Minibinder design against the Ciona intestinalis anaphase-promoting complex subunit 4 WD40 domain-containing protein

The binder covers the C-terminal strands of this WD40 domain-containing target and a loop that runs between them. Its first strand pairs with the target's last, while its helix lies across the neighbouring hydrophobic surface. All structures and outcomes here come from computation, and none from experiment.

Target sequence: MGPSVGVIRTMCATSTWVAVGFSSGVISIIDIRMGPILRMWQAHDSDITTSCLISPTNFLTASMDQTVAHWETTSTTPRMVYRPITEPVTTVRTYHTEIVSSSSSNRINIHRLLNTDFQNGKVGLDKPTAVTKLRSETLKGTLSTFRILPMKRQLLVSSDSGAISLLA

Starting binder: SFFLSQKFFAYVKDLESVELKISRSKDSDSGSLIAELIITFKEKGKIRKLRLRYSSDNLPDELPDARSFVDYMRALIRSR

Predicted complex (target, then binder):
Amino acid sequence: MGPSVGVIRTMCATSTWVAVGFSSGVISIIDIRMGPILRMWQAHDSDITTSCLISPTNFLTASMDQTVAHWETTSTTPRMVYRPITEPVTTVRTYHTEIVSSSSSNRINIHRLLNTDFQNGKVGLDKPTAVTKLRSETLKGTLSTFRILPMKRQLLVSSDSGAISLLA
Amino acid sequence: SFFLSQKFFAYVKDLESVELKISRSKDSDSGSLIAELIITFKEKGKIRKLRLRYSSDNLPDELPDARSFVDYMRALIRSR
């Protein structure tokens, strides 16, 4: 491996593979059973911040390059690219058919997860269906990360002050 | 108006425990699943509980994610 891939920022895994996102914007796919790197490529133009699984073969990555990209594990071409707003994307999660992401200015962005049968390699810089600003007074600070409550469409949000909030 | 209503607020240092209870409603012939997320926390020296009750036809498919969420919350508590 070259010396310039940077540090590991995020990982997501199944029982058979791990996707590793690096501060350089590189993704590496690793076979869990054997350990070899199956694929490695320059996926983003800047730091990869978070990742999450969509299915046993598909995952998302979020990046300081202002995008969320959708990957299938056997390809180095994104199935779709989403651009929430012109700010770094700090956290990405999915909820049913939605992609929920956070940007660096306490904004939560919603996209519809597009049908994965779009096999054309469409790089459709898709726009969010909603953008919501979370007030720093409400969070008692700057949004650090969030999780989606699996049973309801609600966010558990953490701030850099060590506070957590449940938002609906 | 997405995510503008704050239903709960706490500092991580004040969290005590998180539980997930799963049961079936014996309400009628369907017996649908009910999930209850219980967060115990300290507020001004008192122990309080937040209970989030949920039922849906999709709940069986959501149970693994619910378990993962509880594990995440417990990890936050252990990390202080």

Each round alters the template, meaning the best design so far. Positions up to 80 belong to the binder, and all higher numbers to the target.

1. The read on proline in place of Leu4, tyrosine in place of Phe9, isoleucine in place of Tyr54 and histidine in place of Tyr72 is a large loss in predicted affinity. The variant cannot be placed reliably. Proline lacks an amide hydrogen and may disrupt the backbone bond between position 4 and target Ala168, but its effect is not isolated.

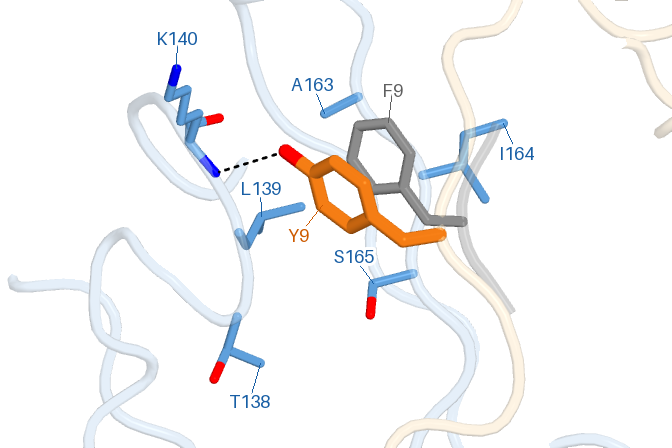
Tyrosine in place of Phe9 near target Lys140 and Ala163, with the old side chain gray, the new one orange and target residues blue. The close-ups each come from a single predicted structure, whose polar contacts are dashed; the description keeps to bonds found in a majority of the models.

2. With tyrosine in place of Phe3 and phenylalanine in place of Gln6, binding is expected to fall far below the template's. No dependable pose emerges. Possibly the added hydroxyl suits target Ile108, Ile110 and Leu155 poorly, and phenylalanine cannot reproduce glutamine's hydrogen bond to Ser165.

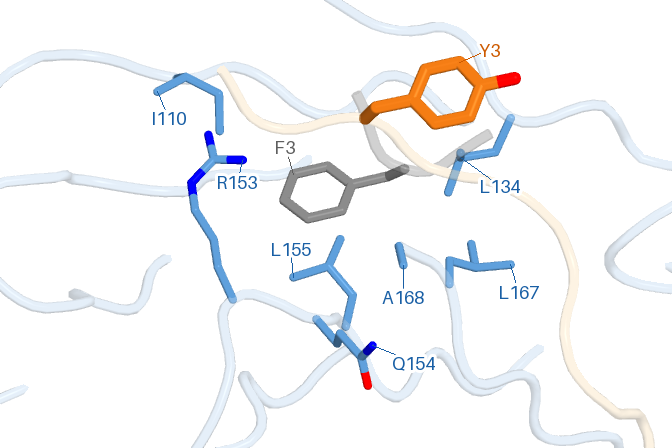
Tyrosine in place of Phe3, overlaid on the earlier pose, with target Ile110, Leu155 and Leu167.

3. Putting glutamate in place of Ala10, leucine in place of Val12, phenylalanine in place of Asn58 and tyrosine in place of Met73 makes predicted binding much weaker. The binding geometry is uncertain. Charge beside target Ile164 or extra bulk against Leu156 could be responsible.

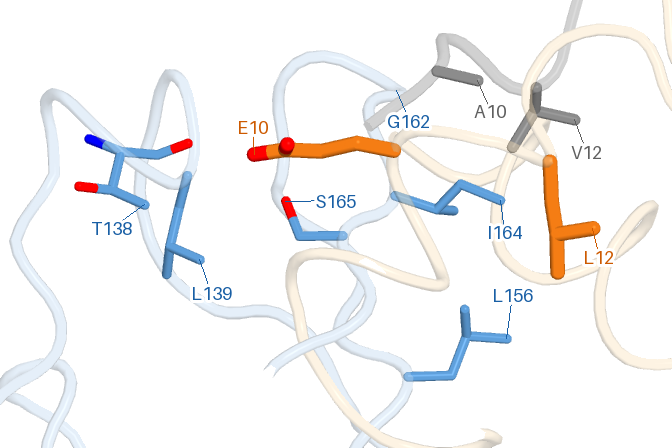
Glutamate and leucine in place of Ala10 and Val12, overlaid on the earlier pose, with target Gly162 and Ile164.

4. For glycine in place of Phe3, glutamate in place of Tyr54 and isoleucine in place of Ala66, the prediction is a gain in affinity. Gly3 gives up extensive packing but keeps its backbone bond to target Ala168. Phe2 moves from target Ala130 and Thr132 onto Tyr95, Glu98 and Val100, perhaps freed by the more flexible loop. Glu54 hydrogen-bonds to the Lys152 backbone, and Ile66 reaches Met151 as well as Pro150. All three changes enter the template.

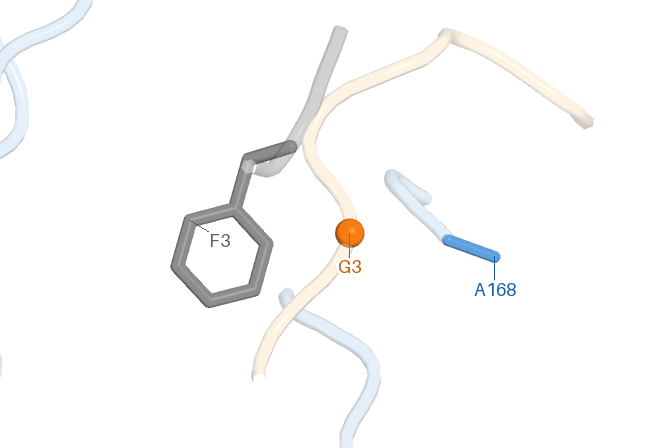
Glycine in place of Phe3 beside target Ala168, with the old binder overlaid on the new pose.

5. Once tryptophan stands in place of Leu4 and histidine in place of Phe69, binding is expected to decrease sharply. Trp4 retains leucine's packing partners, but Phe2 loses its new site. The more polar His69 leaves target Leu149 and Leu156, keeping only Arg147. Either loss could matter.

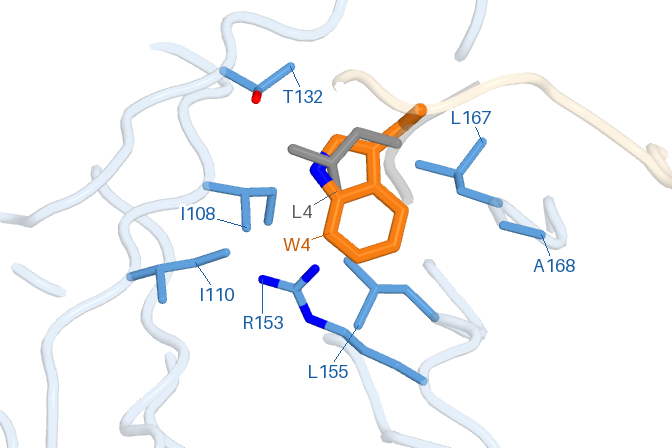
Tryptophan in place of Leu4, with target Thr132, Leu155 and Leu167.

6. Tyrosine in place of Phe8 and proline in place of Tyr11 make modelled binding far weaker. Tyr8 preserves the contacts with target Ile164 and Leu166, while Pro11 only grazes Ala163, where tyrosine rested. Proline may distort the pairing strand, or the new hydroxyl may be costly to bury.

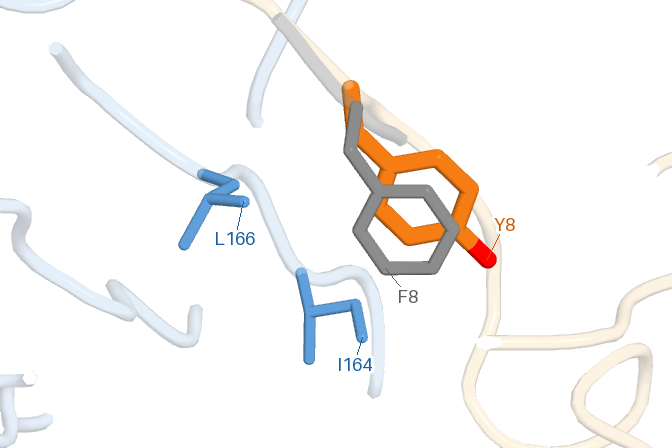
Tyrosine in place of Phe8, with target Ile164 and Leu166.

7. The read on serine in place of Gln6, asparagine in place of Phe9, leucine in place of Ala10 and tyrosine in place of Glu54 is a large predicted loss. Ser6 and Asn9 both hydrogen-bond to target Ser165, and Leu10 adds packing against Ile164. These contacts apparently cannot offset losing the aromatic cover on Lys140 and Ala163, the bond from position 54 to Lys152, and that from binder Glu62 to Tyr95.

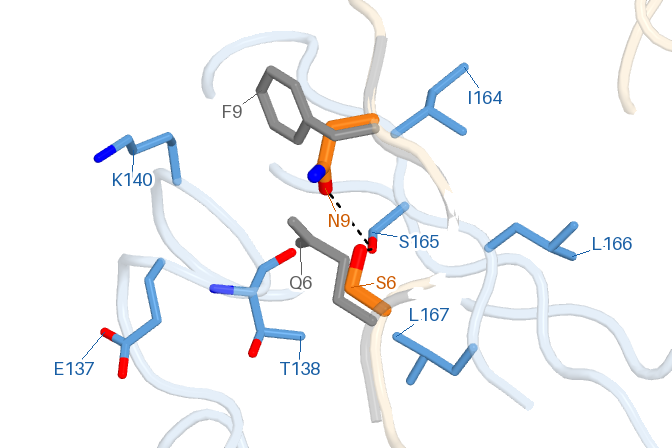
Asparagine and serine in place of Phe9 and Gln6, with target Thr138, Lys140 and Ser165.

8. With methionine in place of Leu15, isoleucine in place of Arg53, glutamine in place of Tyr72 and valine in place of Met73, binding is expected to drop steeply. The modelled complex is too uncertain to give contacts. Tyr72 and Met73 both cover target Leu156 in the template, so smaller replacements may leave it exposed.

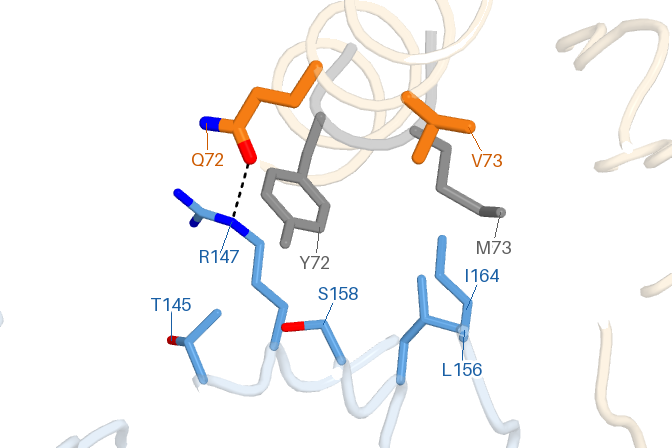
Glutamine and valine in place of Tyr72 and Met73, with target Arg147 and Leu156.

9. Threonine in place of Lys7, aspartate in place of Ser30, glutamine in place of Asp65 and glutamate in place of Ser68 make predicted binding stronger. Thr7 keeps the strand pairing and adds hydrogen bonds to target Gln154 and the Leu166 backbone. Where aspartate met only Pro150, the longer Gln65 also reaches Ile148 and bonds to the Thr94 backbone. Asp30 has no lasting contact and Glu68 only brushes Arg93, so the new bonds seem the likelier cause. All four changes carry forward.

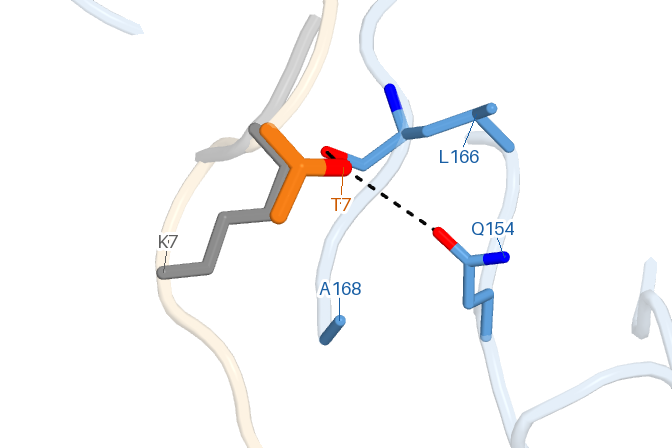
Threonine in place of Lys7, with target Gln154, Leu166 and Ala168.

10. For alanine in place of Ser1, valine in place of Leu52 and arginine in place of Tyr72, the prediction is no real difference. Ala1 stays peripheral and Val52 settles against target Met151. Arg72 loses tyrosine's bond to Ser158 and puts a like charge beside Arg147. The contacts do not explain this tolerance, and the template stands.

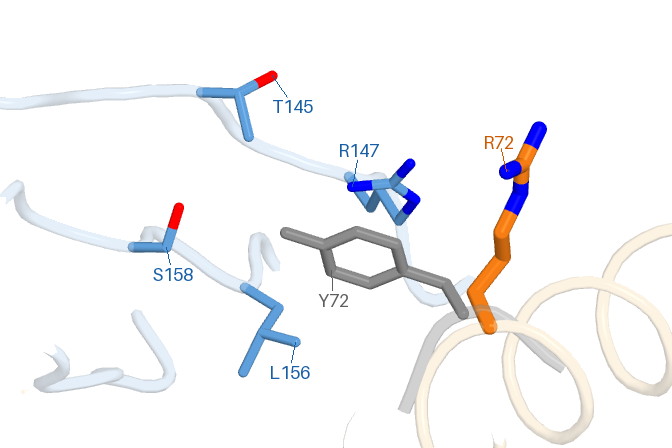
Arginine in place of Tyr72, with target Arg147, Leu156 and Ser158.

11. Given arginine in place of Ser5, aspartate in place of Glu54, arginine in place of Glu62 and aspartate in place of Gln65, binding is expected to stay level. Arg5 keeps the backbone bond to target Ala168. Hydrogen bonds to Lys152, Tyr95, His96 and Thr94 disappear, perhaps partly offset by one from Arg62 to the Pro150 backbone. The template is unchanged.

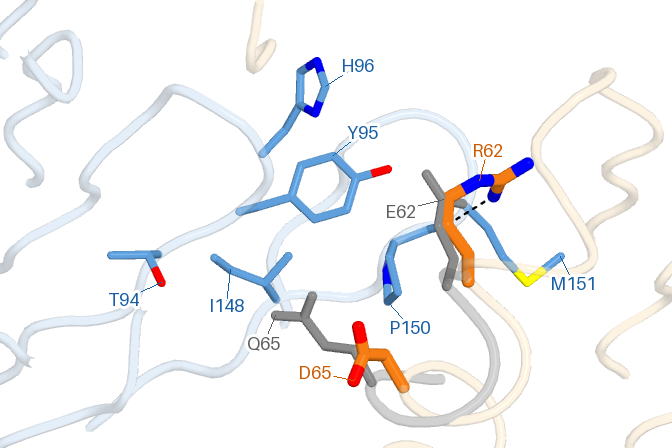
Arginine and aspartate in place of Glu62 and Gln65, with target Thr94, Tyr95, His96 and Pro150.

12. Arginine in place of Ser5 and threonine in place of Phe69 make computed binding stronger. Thr69 loses phenylalanine's contact with target Leu166 but holds Leu149 and Leu156, adds Arg147 and hydrogen-bonds to the Ile148 backbone. Its methyl and hydroxyl plausibly suit a hydrophobic patch bordered by exposed backbone. Arg5 simply repeats serine's backbone bond. Both enter the template, in which Glu68 now forms salt bridges with target Arg93 and Arg147.

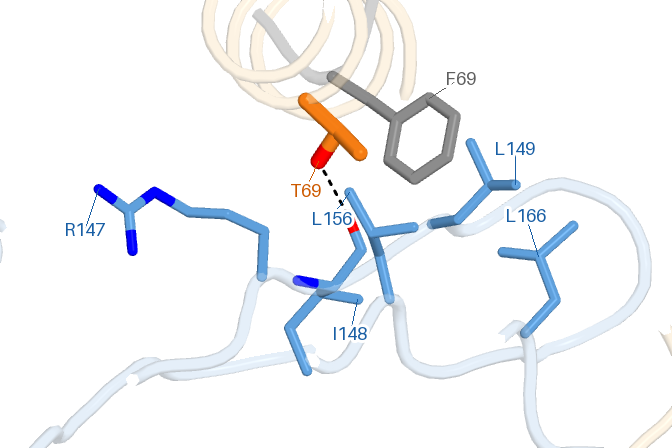
Threonine in place of Phe69, with target Arg147, Ile148, Leu149 and Leu156.

13. The read on leucine in place of Phe2, leucine in place of Glu54 and methionine in place of Ile66 is a large loss in predicted affinity. Phe2 sits among target Tyr95, Val100, Ile148 and Leu155, whereas Leu2 meets only Thr132. Leu54 keeps Met151, but Met66 loses it. Vacating the phenylalanine's pocket is a plausible main cost.

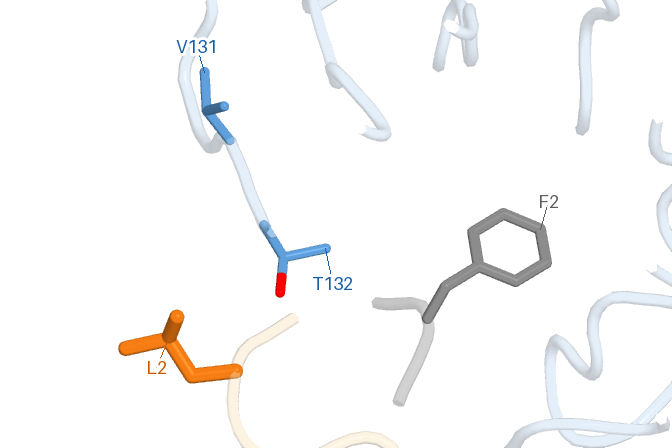
Leucine in place of Phe2 near target Val131 and Thr132, with the old binder overlaid on the new pose.

14. With histidine in place of Ser1, tyrosine in place of both Phe9 and Ile66, and glutamine in place of Glu68, binding is expected to decrease. His1 drops the hydrogen bond to target Glu98, Tyr9 trades Lys140 for Thr138, and neutral Gln68 forfeits the salt bridges. Tyr66 gains Leu149 and a bond to the Met151 backbone, apparently too little to compensate.

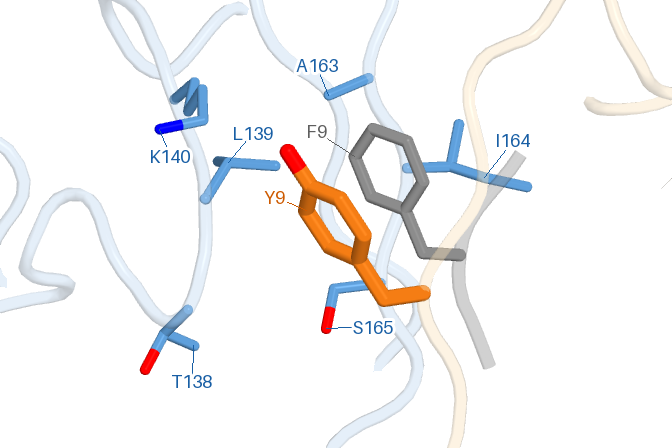
Tyrosine in place of Phe9, with target Thr138, Lys140 and Ala163.

15. Leucine in place of Tyr11 and tyrosine in place of Glu68 make predicted binding weaker. Leu11 still rests on target Ala163, while Tyr68 lets go of Arg93 and Arg147. This again suggests that the negative charge helps, although binder Gly3 and Leu4 also lose contacts.

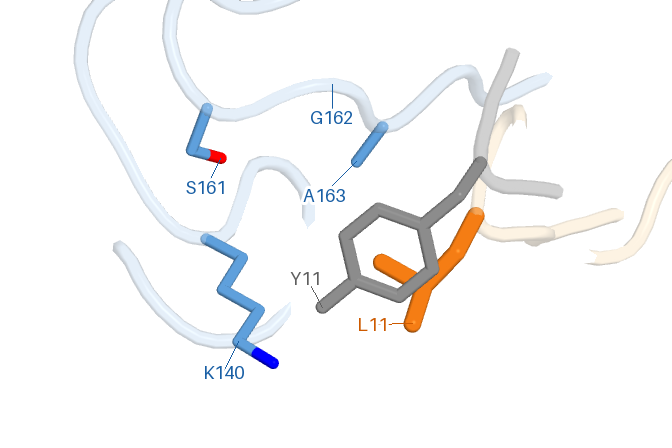
Leucine in place of Tyr11, with target Gly162 and Ala163.

16. For glycine in place of Arg5 and valine in place of Ala10, predicted affinity is about the same. Their backbone bonds to target Ala168 and Ile164 persist, and Val10 gains packing against Ile164 as binder Leu15 loses it. Both positions seem to act mainly through the backbone. Neither change is kept.

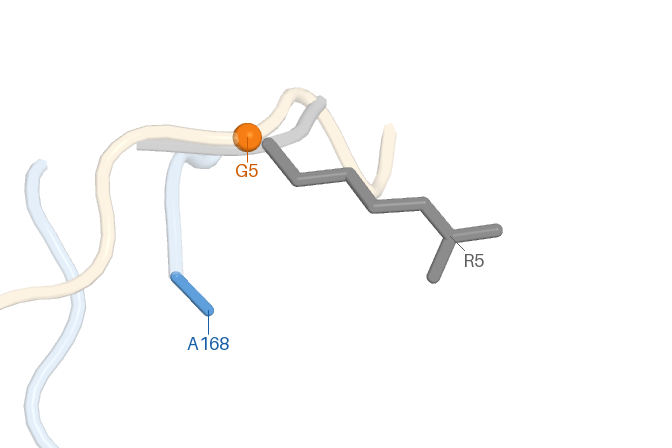
Glycine in place of Arg5, with target Ala168.

The best design is the template from round 12, which combines the changes of rounds 4, 9 and 12. It has a confidently modelled interface and is predicted to bind far better than the starting binder.

Final binder: SFGLRQTFFAYVKDLESVELKISRSKDSDDGSLIAELIITFKEKGKIRKLRLRESSDNLPDELPQIRETVDYMRALIRSR

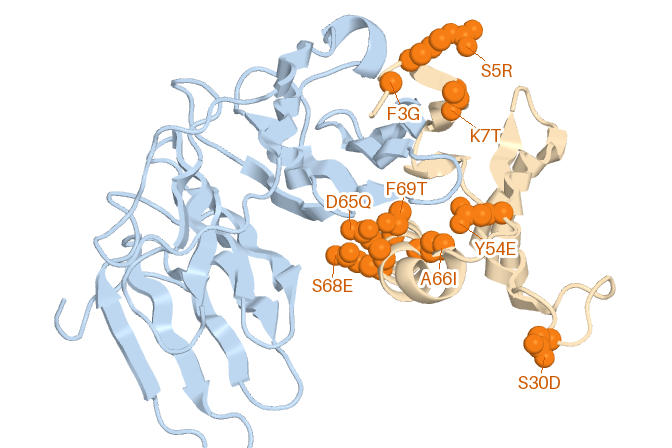
The final complex, with the target pale blue, the binder pale orange and side chains that differ from the start as orange spheres.

The predictions favor a binder whose residues 3 to 12 pair by backbone with target Gly162 to Ala168. At the N-terminus they favor phenylalanine at 2 for the Tyr95 and Val100 pocket, flexible glycine at 3 and leucine at 4. Along the strand, they favor hydrogen-bonding side chains at 6 and 7 and phenylalanines at 8 and 9, while position 5 is permissive. On the helix, the preferred set is glutamine at 65 reaching the target backbone, isoleucine at 66 against Pro150 and Met151, glutamate at 68 for the two arginines, threonine at 69 and methionine at 73 over Leu156.

Because changes always come in groups, the cautions are inferences. The predictions disfavor proline in the pairing segment, charge at 10, tyrosine at 8 or 9, histidine at 69, and removing the ring at 2 or the acid at 68.